# Substitutions in an antibody against a DUF664 protein

Our target is a DUF664 domain-containing protein from a Gammaproteobacteria bacterium, and the sequence may represent just one domain. The site we are looking at lies on helices and mixes greasy, polar and charged side chains.

The target: MSAPPDDLLDQLLDLVDRLRRESADYLANPGDQQLWYNRGYANGMVLALRHLQQHDRLGDRLPDEPGAVDGHVSMPWGKAYRHGETVGRRETFEITGSKSS

Our starting antibody Fv: VH: EVQLQESGPSLVKPSQTLSLTCSVTGDSVASNSWSWIRKFPGNKLEYMGYINIYGNTYYHPSLKSRISITRDTSKNQHYLQLSSVTTEDTATYYCANYSLDYWGEGTLVTVSA VL: DIVLTQSPATLSVTPGDSVSLSCRASQSVLLLSHWYQQKSHESPRLLIKYASIRESGIPSRFSGSGSGTDFTLSINSVETEDFGMYFCQQRHGYIATFGGGTKLEIK

Modelled complex:
Amino acid sequence: MSAPPDDLLDQLLDLVDRLRRESADYLANPGDQQLWYNRGYANGMVLALRHLQQHDRLGDRLPDEPGAVDGHVSMPWGKAYRHGETVGRRETFEITGSKSS
Amino acid sequence: EVQLQESGPSLVKPSQTLSLTCSVTGDSVASNSWSWIRKFPGNKLEYMGYINIYGNTYYHPSLKSRISITRDTSKNQHYLQLSSVTTEDTATYYCANYSLDYWGEGTLVTVSA
Amino acid sequence: DIVLTQSPATLSVTPGDSVSLSCRASQSVLLLSHWYQQKSHESPRLLIKYASIRESGIPSRFSGSGSGTDFTLSINSVETEDFGMYFCQQRHGYIATFGGGTKLEIK
Repeated sequence: MSAPPDDLLDQLLDLVDRLRRESADYLANPGDQQLWYNRGYANGMVLALRHLQQHDRLGDRLPDEPGAVDGHVSMPWGKAYRHGETVGRRETFEITGSKSS
Repeated sequence: EVQLQESGPSLVKPSQTLSLTCSVTGDSVASNSWSWIRKFPGNKLEYMGYINIYGNTYYHPSLKSRISITRDTSKNQHYLQLSSVTTEDTATYYCANYSLDYWGEGTLVTVSA
Repeated sequence: DIVLTQSPATLSVTPGDSVSLSCRASQSVLLLSHWYQQKSHESPRLLIKYASIRESGIPSRFSGSGSGTDFTLSINSVETEDFGMYFCQQRHGYIATFGGGTKLEIK
């Protein structure tokens, strides 16, 4: 895979940071499907960028803890998180011109 | 190539339920997410909602008390129902995929007494 | 809801002119802005995705730029087939919104 251009990566990382900032308290807000979707979307972007070997650019932007949403997976907001995660991963691959696995 | 086609009545009376069908060819309804959009007189577009690959639905907040999006994967169709219509629901209705890069031809629905 | 405001509402030009259409979001939508063309009696056609990525099959005279709240669609050397409505669209979240449109018409 070719590496994404630096200015594109900067914009994607800014999007991650903004979504995470906007959704920082999602766990305290069960029932807010929009907040959980946005948090999941950011996590999907981080996972896609890790797949694209962008660890240096990601820095301390780690994936959400694997079990963070486990108690919520059957609830609408947990499903919204997983939906957002799927979309964020796919769209990051599309934006960077990469194929998802 | 993915093709989408709306069908249903062109005239609906106020207070009735508007029911539309989107028939999909060139893709499986089960493997994608599917949207409904409408265009009002005056060229204003409104995204109504979608159904994802798991069958979960997401609706515009202004419509969520009146809207239902469903699918039948065996017929390769998805559906819009909008209840309690008024003349303000007169619009051209489009079905599309989630990414909004494939659109149906649109169908004009007039709500009139 | 995020509101997208397009300007101008109408843009009258002669074929061969170069034009820019503006879309402003009421809050940041980051890269998640897209542009559509709709000609009379046709369905919307995706032109530009994610602010700047041209959709396959779209002529190179179309280009997009911007991020955050301010987005621009540029058409270099307008051709007669380009006249019609242009909409911006965003999806920051799972519900999309559209701008009010810009009508590109022949002077």

Numbering runs sequentially along each chain, rather than by an antibody convention. All structures and effects on binding are computed, and none has been tested experimentally.

Each trial modifies the parent, meaning the best design so far. We begin with a parent that the model cannot place reliably on the target.

## Trial 1: heavy Y58T, light Y50N

We try heavy Y58T with light Y50N, and predicted binding drops. Aromatic rings in CDR-H2 and CDR-L2 give way to small polar groups. With neither design reliably placed, we have no contacts to explain why.

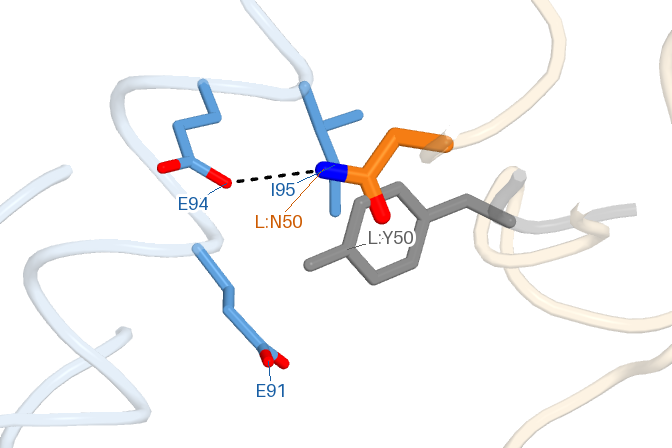
Light Y50N with target Glu91, Glu94 and Ile95; close-ups show old side chains gray, new ones orange and target residues blue. Here and below, any dashes link polar atoms that lie close in one sampled model; the discussion ignores those that don't recur across predictions.

## Trial 2: heavy Y98Q, heavy S99H

Against the parent, heavy Y98Q with S99H is predicted to be about equivalent. CDR-H3 loses a ring at one position and gains one next door, but the binding mode stays uncertain. We keep the parent.

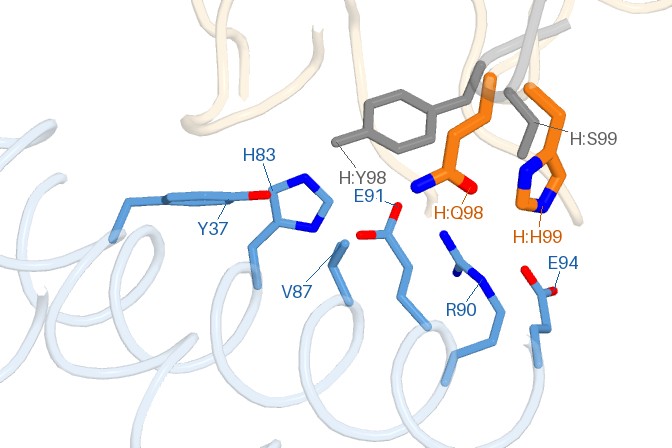
Heavy Y98Q and S99H with target Tyr37, His83, Val87, Arg90, Glu91 and Glu94.

## Trial 3: heavy N52S, light Y50L

After heavy N52S and light Y50L, modeled binding remains comparable. A shorter polar group in CDR-H2 and an aliphatic one in CDR-L2 leave the placement unresolved, and neither is kept.

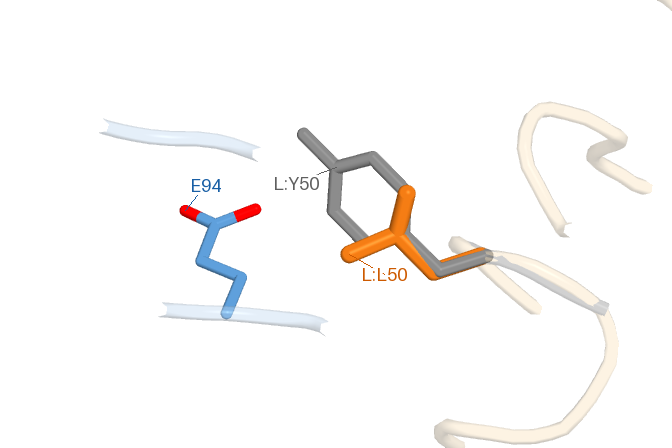
Light Y50L with target Glu94, the old binder superimposed on the new pose.

## Trial 4: light L32M, light Y94R

We try light L32M with Y94R, and binding falls in the model. CDR-L1 gets a more flexible hydrophobe and CDR-L3 a positive charge, with no dependable contacts to interpret.

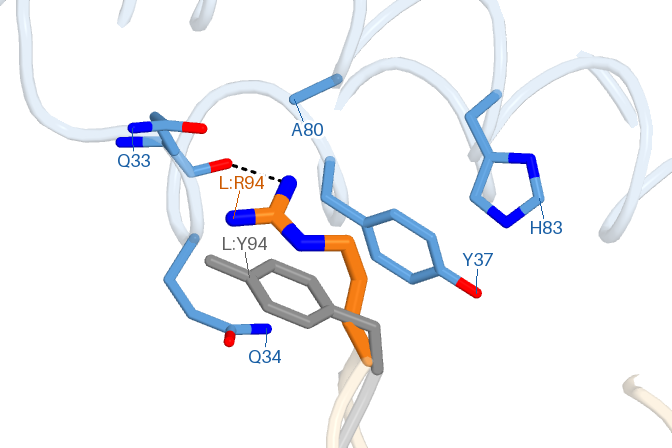
Light Y94R with target Gln33, Gln34, Tyr37, Ala80 and His83.

## Trial 5: heavy Y98F, light Y50K

Heavy Y98F with light Y50K is predicted to bind more weakly than the parent. One tyrosine loses its hydroxyl and the other becomes a cation. Without a settled pose, we cannot say which matters.

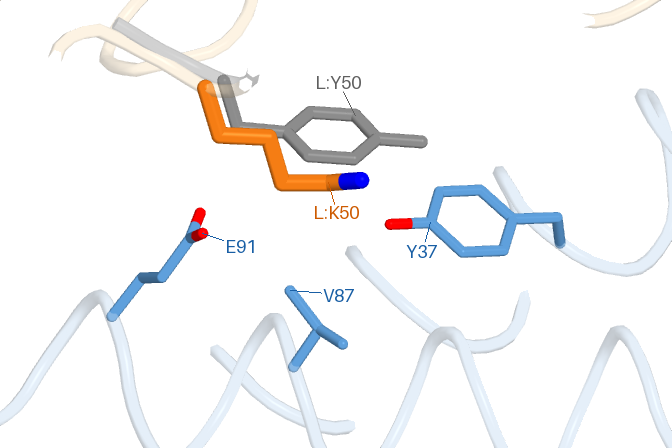
Light Y50K with target Tyr37, Val87 and Glu91, the old binder superimposed on the new pose.

## Trial 6: heavy Y98N, light Y94V

With heavy Y98N and light Y94V, computed binding deteriorates. Both CDR3 loops trade a tyrosine for something smaller. Losing that surface may hurt, though no reliable structure backs the idea.

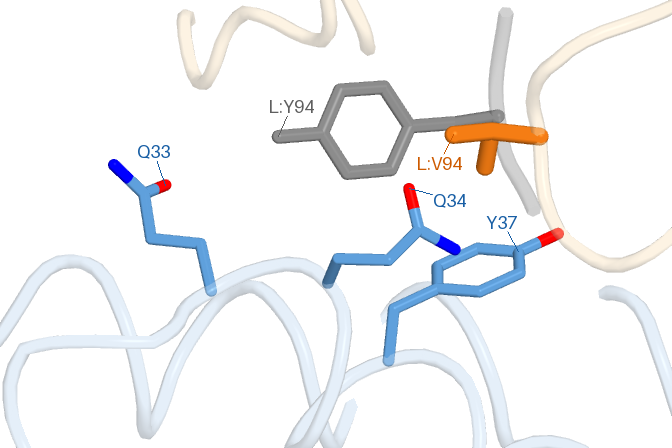
Light Y94V with target Gln33, Gln34 and Tyr37.

## Trial 7: light Y50K, light I53V

We try light Y50K with I53V, and predicted binding declines. CDR-L2 becomes more positive and less hydrophobic, and the antibody still finds no convincing orientation.

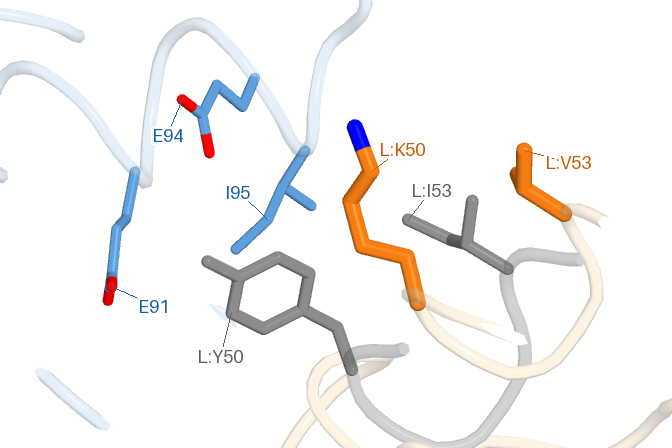
Light Y50K and I53V with target Glu91, Glu94 and Ile95.

## Trial 8: heavy Y58R, light Y50E

Next to the parent, heavy Y58R with light Y50E is weaker in the model. Placement remains uncertain. Notice that neither charge at light position 50 has helped, though each came with another substitution.

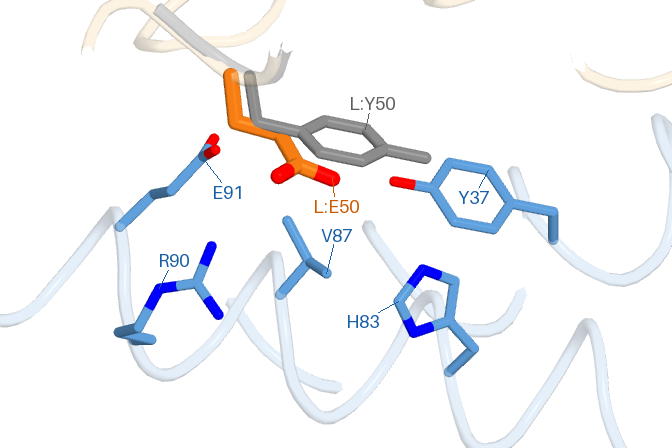
Light Y50E with target Tyr37, His83, Val87, Arg90 and Glu91, the old binder superimposed on the new pose.

## Trial 9: light Y50L, light H92R

After light Y50L and H92R, expected binding worsens. The same leucine was tolerated alongside heavy N52S, so suspicion falls on the CDR-L3 arginine, but we have no trustworthy contacts to check.

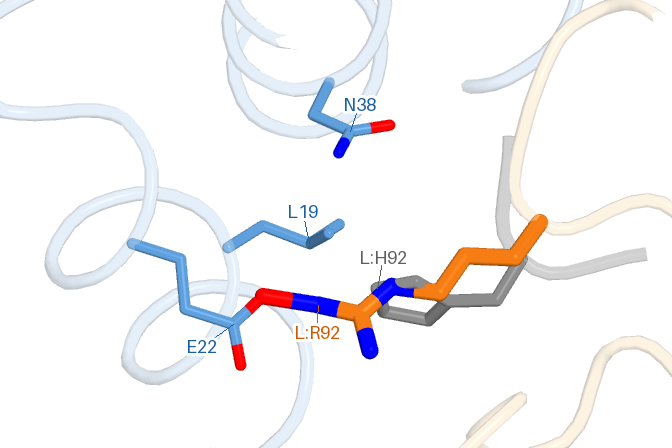
Light H92R with target Leu19, Glu22 and Asn38.

## Trial 10: light L31Q, light L32F

We try light L31Q with L32F, and modeled binding goes down. Adjacent CDR-L1 leucines become an amide and an aromatic ring. The pose is again too uncertain to offer a reason.

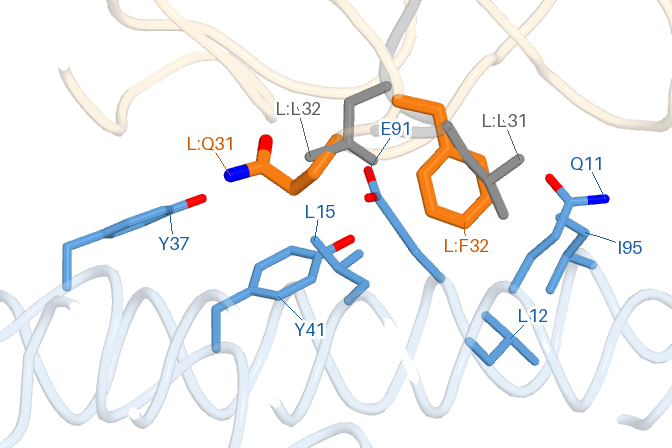
Light L31Q and L32F with target Gln11, Leu12, Leu15, Tyr37, Tyr41, Glu91 and Ile95.

## Trial 11: heavy N56D, light Y94M

Compared with the parent, heavy N56D with light Y94M is predicted to be far stronger, and a defined interface appears. In CDR-H2, Asp56 forms a salt bridge with the target's Lys79, which neutral asparagine could not do. In CDR-L3, Met94 rests against the target's Gln33, Gln34 and Tyr37.

Methionine is long, flexible and uncharged, so it may fit where tyrosine, arginine and valine produced no settled pose. We cannot divide the credit between the substitutions, and both go into the new parent.

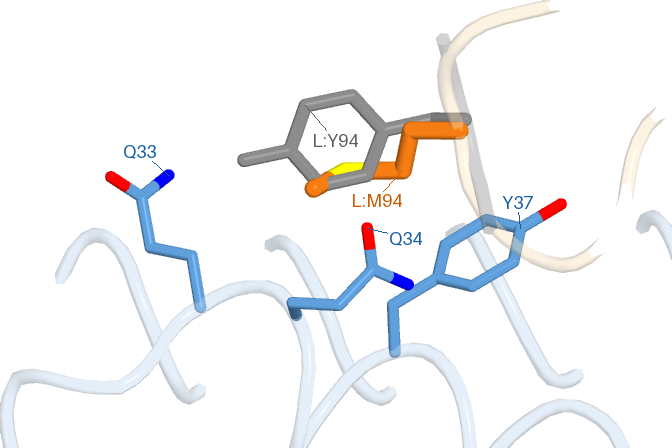
Light Y94M with target Gln33, Gln34 and Tyr37.

## Trial 12: heavy Y50W, light L31R

With heavy Y50W and light L31R, predicted binding deteriorates sharply. In the parent, heavy Tyr50 of CDR-H2 both stacks its side chain against the target's His83 and hydrogen-bonds to it, while light Leu31 touches the target's Gln11. Now the pose is no longer reliable. Tryptophan's bulk or arginine's charge could be responsible, and we discard both.

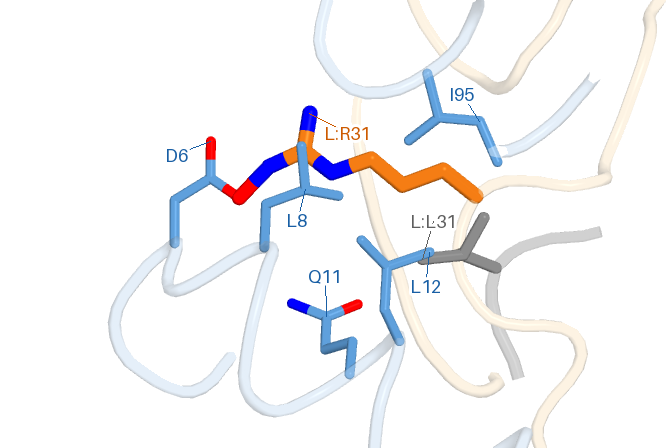
Light L31R with target Asp6, Leu8, Gln11, Leu12 and Ile95.

## Trial 13: light L32P, light K49L

We try light L32P with K49L, and binding plunges in the model. The parent's light Leu32 makes a hydrophobic contact with the target's Leu15, and its framework Lys49 pairs with the target's Glu94. Leucine cannot form that salt bridge, and proline may distort CDR-L1. Either could explain why the variant loses its defined placement.

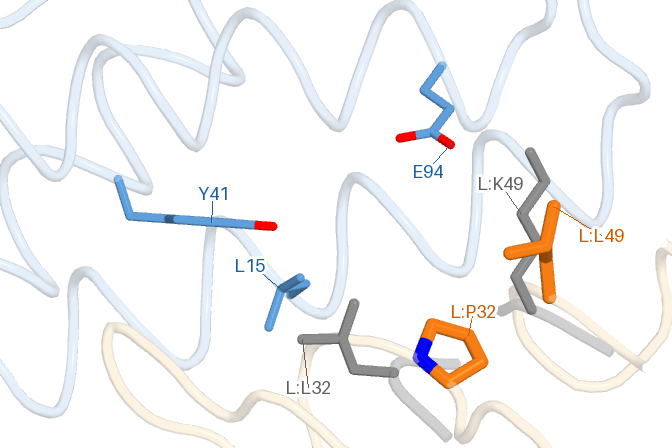
Light L32P and K49L with target Leu15, Tyr41 and Glu94, the variant superimposed on the earlier design's pose.

## Trial 14: heavy N52Y, light H92Y

Against the parent, heavy N52Y with light H92Y is predicted to be much stronger. Heavy Tyr52 lies against the target's His83, as the asparagine did. Light His92 touched the target's Arg18 and hydrogen-bonded to Glu22. Tyr92 now covers the target's Leu15, Arg18, Leu19 and Glu22, hydrogen-bonding to both charged residues.

Tyrosine seems well suited here, with a ring for the leucines and a hydroxyl for their polar neighbors, although the heavy substitution may contribute too. Light Leu31 loses touch with the target's Gln11. We carry both tyrosines forward.

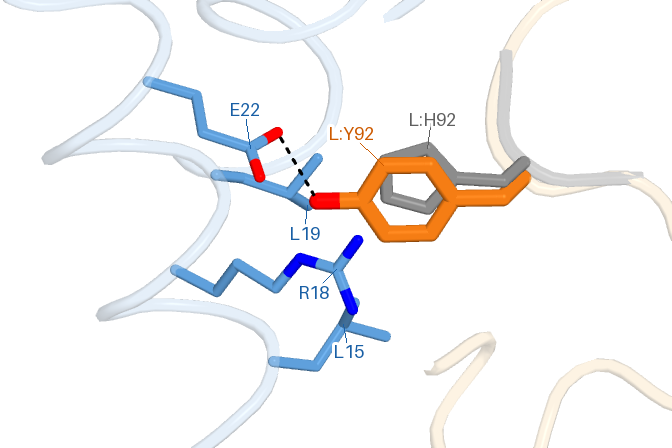
Light H92Y with target Leu15, Arg18, Leu19 and Glu22.

## Trial 15: heavy Y98F, light L30S

After heavy Y98F and light L30S, computed binding improves. Heavy position 98 gives up its hydrogen bond to the target's Tyr37, keeps its contact with Val87 and adds His83. In CDR-L1, Ser30 still meets the target's Leu15 but no longer reaches Asp14 as leucine did. Light Gln27 also loses a hydrogen bond to the target's Arg18, and light Leu31 leaves the target's Leu12.

So many losses do not readily explain a gain, though removing a greasy group from beside an aspartate might help. This pair becomes the parent.

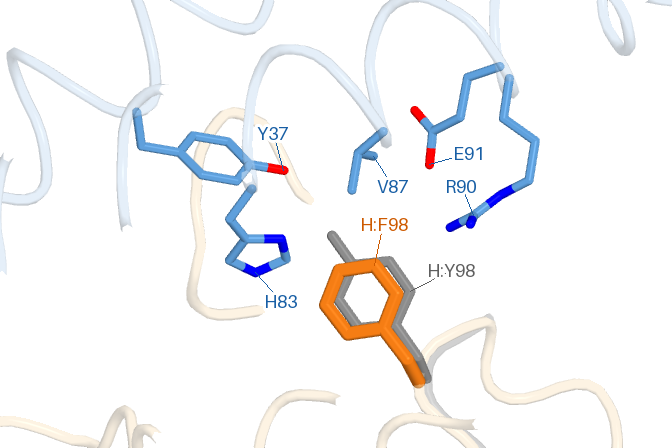
Heavy Y98F with target Tyr37, His83, Val87, Arg90 and Glu91.

## Trial 16: light S28A, light L32K

We try light S28A with L32K, and predicted binding holds steady. Ala28 loses serine's side-chain hydrogen bond to the target's Arg18 but retains the backbone one. Lys32 keeps the contact with the target's Leu15, presumably through its hydrocarbon stem, and reaches Tyr41 as well. Light Met94 slips off the target's Gln33. Gains and losses may cancel, and the parent stays.

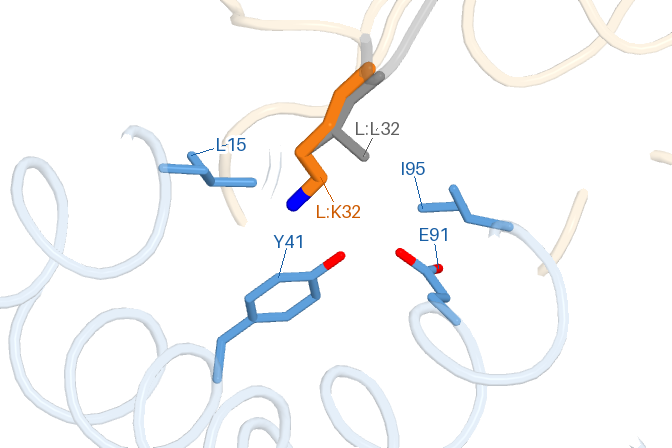
Light L32K with target Leu15, Tyr41, Glu91 and Ile95.

## Trial 17: heavy Y50R, light L32I

Heavy Y50R with light L32I is far weaker than the parent in the model. Yet heavy Arg50 still touches and hydrogen-bonds to the target's His83, and light Ile32 still meets the target's Leu15. Elsewhere, heavy Asp56 adds packing against the target's Lys79, while light Met94 loses the target's Ala80.

These small shifts do not account for the drop. Both replacements of heavy Tyr50 accompany large losses, which suggests that tyrosine fits especially well, but neither was tested alone.

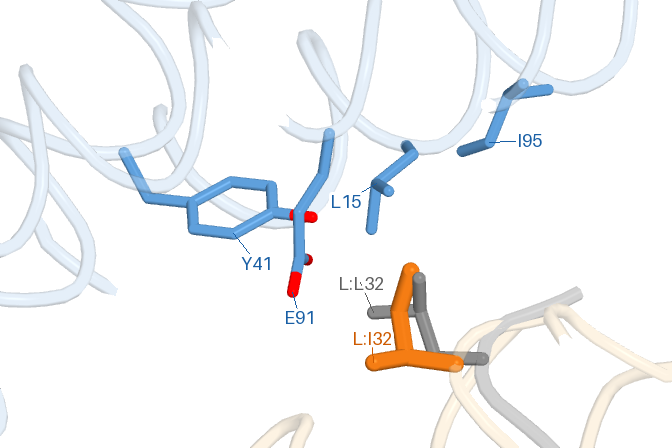
Light L32I with target Leu15, Tyr41, Glu91 and Ile95.

## Trial 18: heavy F98Y, heavy S99K

With heavy F98Y and S99K, modeled binding remains comparable. Tyr98 regains the hydrogen bond to the target's Tyr37 while staying against His83 and Val87. Lys99 forms a salt bridge with the target's Glu94, where serine had no lasting contact, and light Met94 loses the target's Ala80. The new polar bonds may only repay the cost of shedding water. We keep the parent.

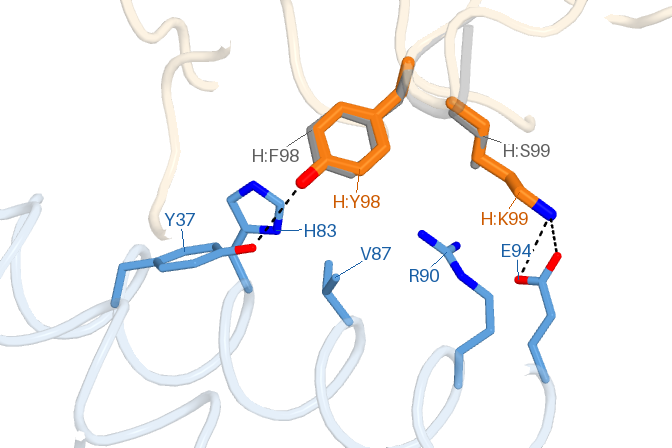
Heavy F98Y and S99K with target Tyr37, His83, Val87, Arg90 and Glu94.

## What this target wants

The best design comes from trial 15 and carries heavy N52Y, N56D and Y98F with light L30S, H92Y and Y94M. It has a confidently modeled interface and is predicted to bind far better than the start.

Its sequence: VH: EVQLQESGPSLVKPSQTLSLTCSVTGDSVASNSWSWIRKFPGNKLEYMGYIYIYGDTYYHPSLKSRISITRDTSKNQHYLQLSSVTTEDTATYYCANFSLDYWGEGTLVTVSA VL: DIVLTQSPATLSVTPGDSVSLSCRASQSVSLLSHWYQQKSHESPRLLIKYASIRESGIPSRFSGSGSGTDFTLSINSVETEDFGMYFCQQRYGMIATFGGGTKLEIK

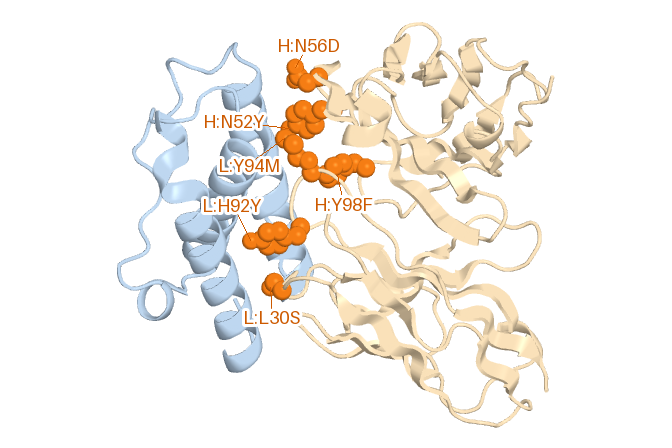
The final complex, with the target pale blue, the binder pale orange and side chains that differ from the start as orange spheres.

On the heavy chain, the predictions favor aromatic rings around the target's His83, supplied by Tyr50, Tyr52, Tyr58 and Phe98, and an acid at position 56 facing the target's Lys79.

On the light chain, they favor Tyr92 across the target's Leu15, Arg18, Leu19 and Glu22, and flexible Met94 against the target's Gln33, Gln34, Tyr37 and Ala80. Small Ser30 and nonpolar Leu32 adjoin the target's Leu15. Light Tyr50, Leu31 and Ile53 surround the target's Ile95, while light Tyr50 hydrogen-bonds to the target's Glu94 and light Arg91 pairs with its Glu91.

Since every substitution came with a partner, the warnings are tentative. The predictions argue against replacing Tyr50 on either chain, putting arginine at light 31, 92 or 94, or combining proline at light 32 with the loss of light Lys49. They favor a close fit of rings and flexible hydrophobes, and extra polar bonds do not guarantee a gain.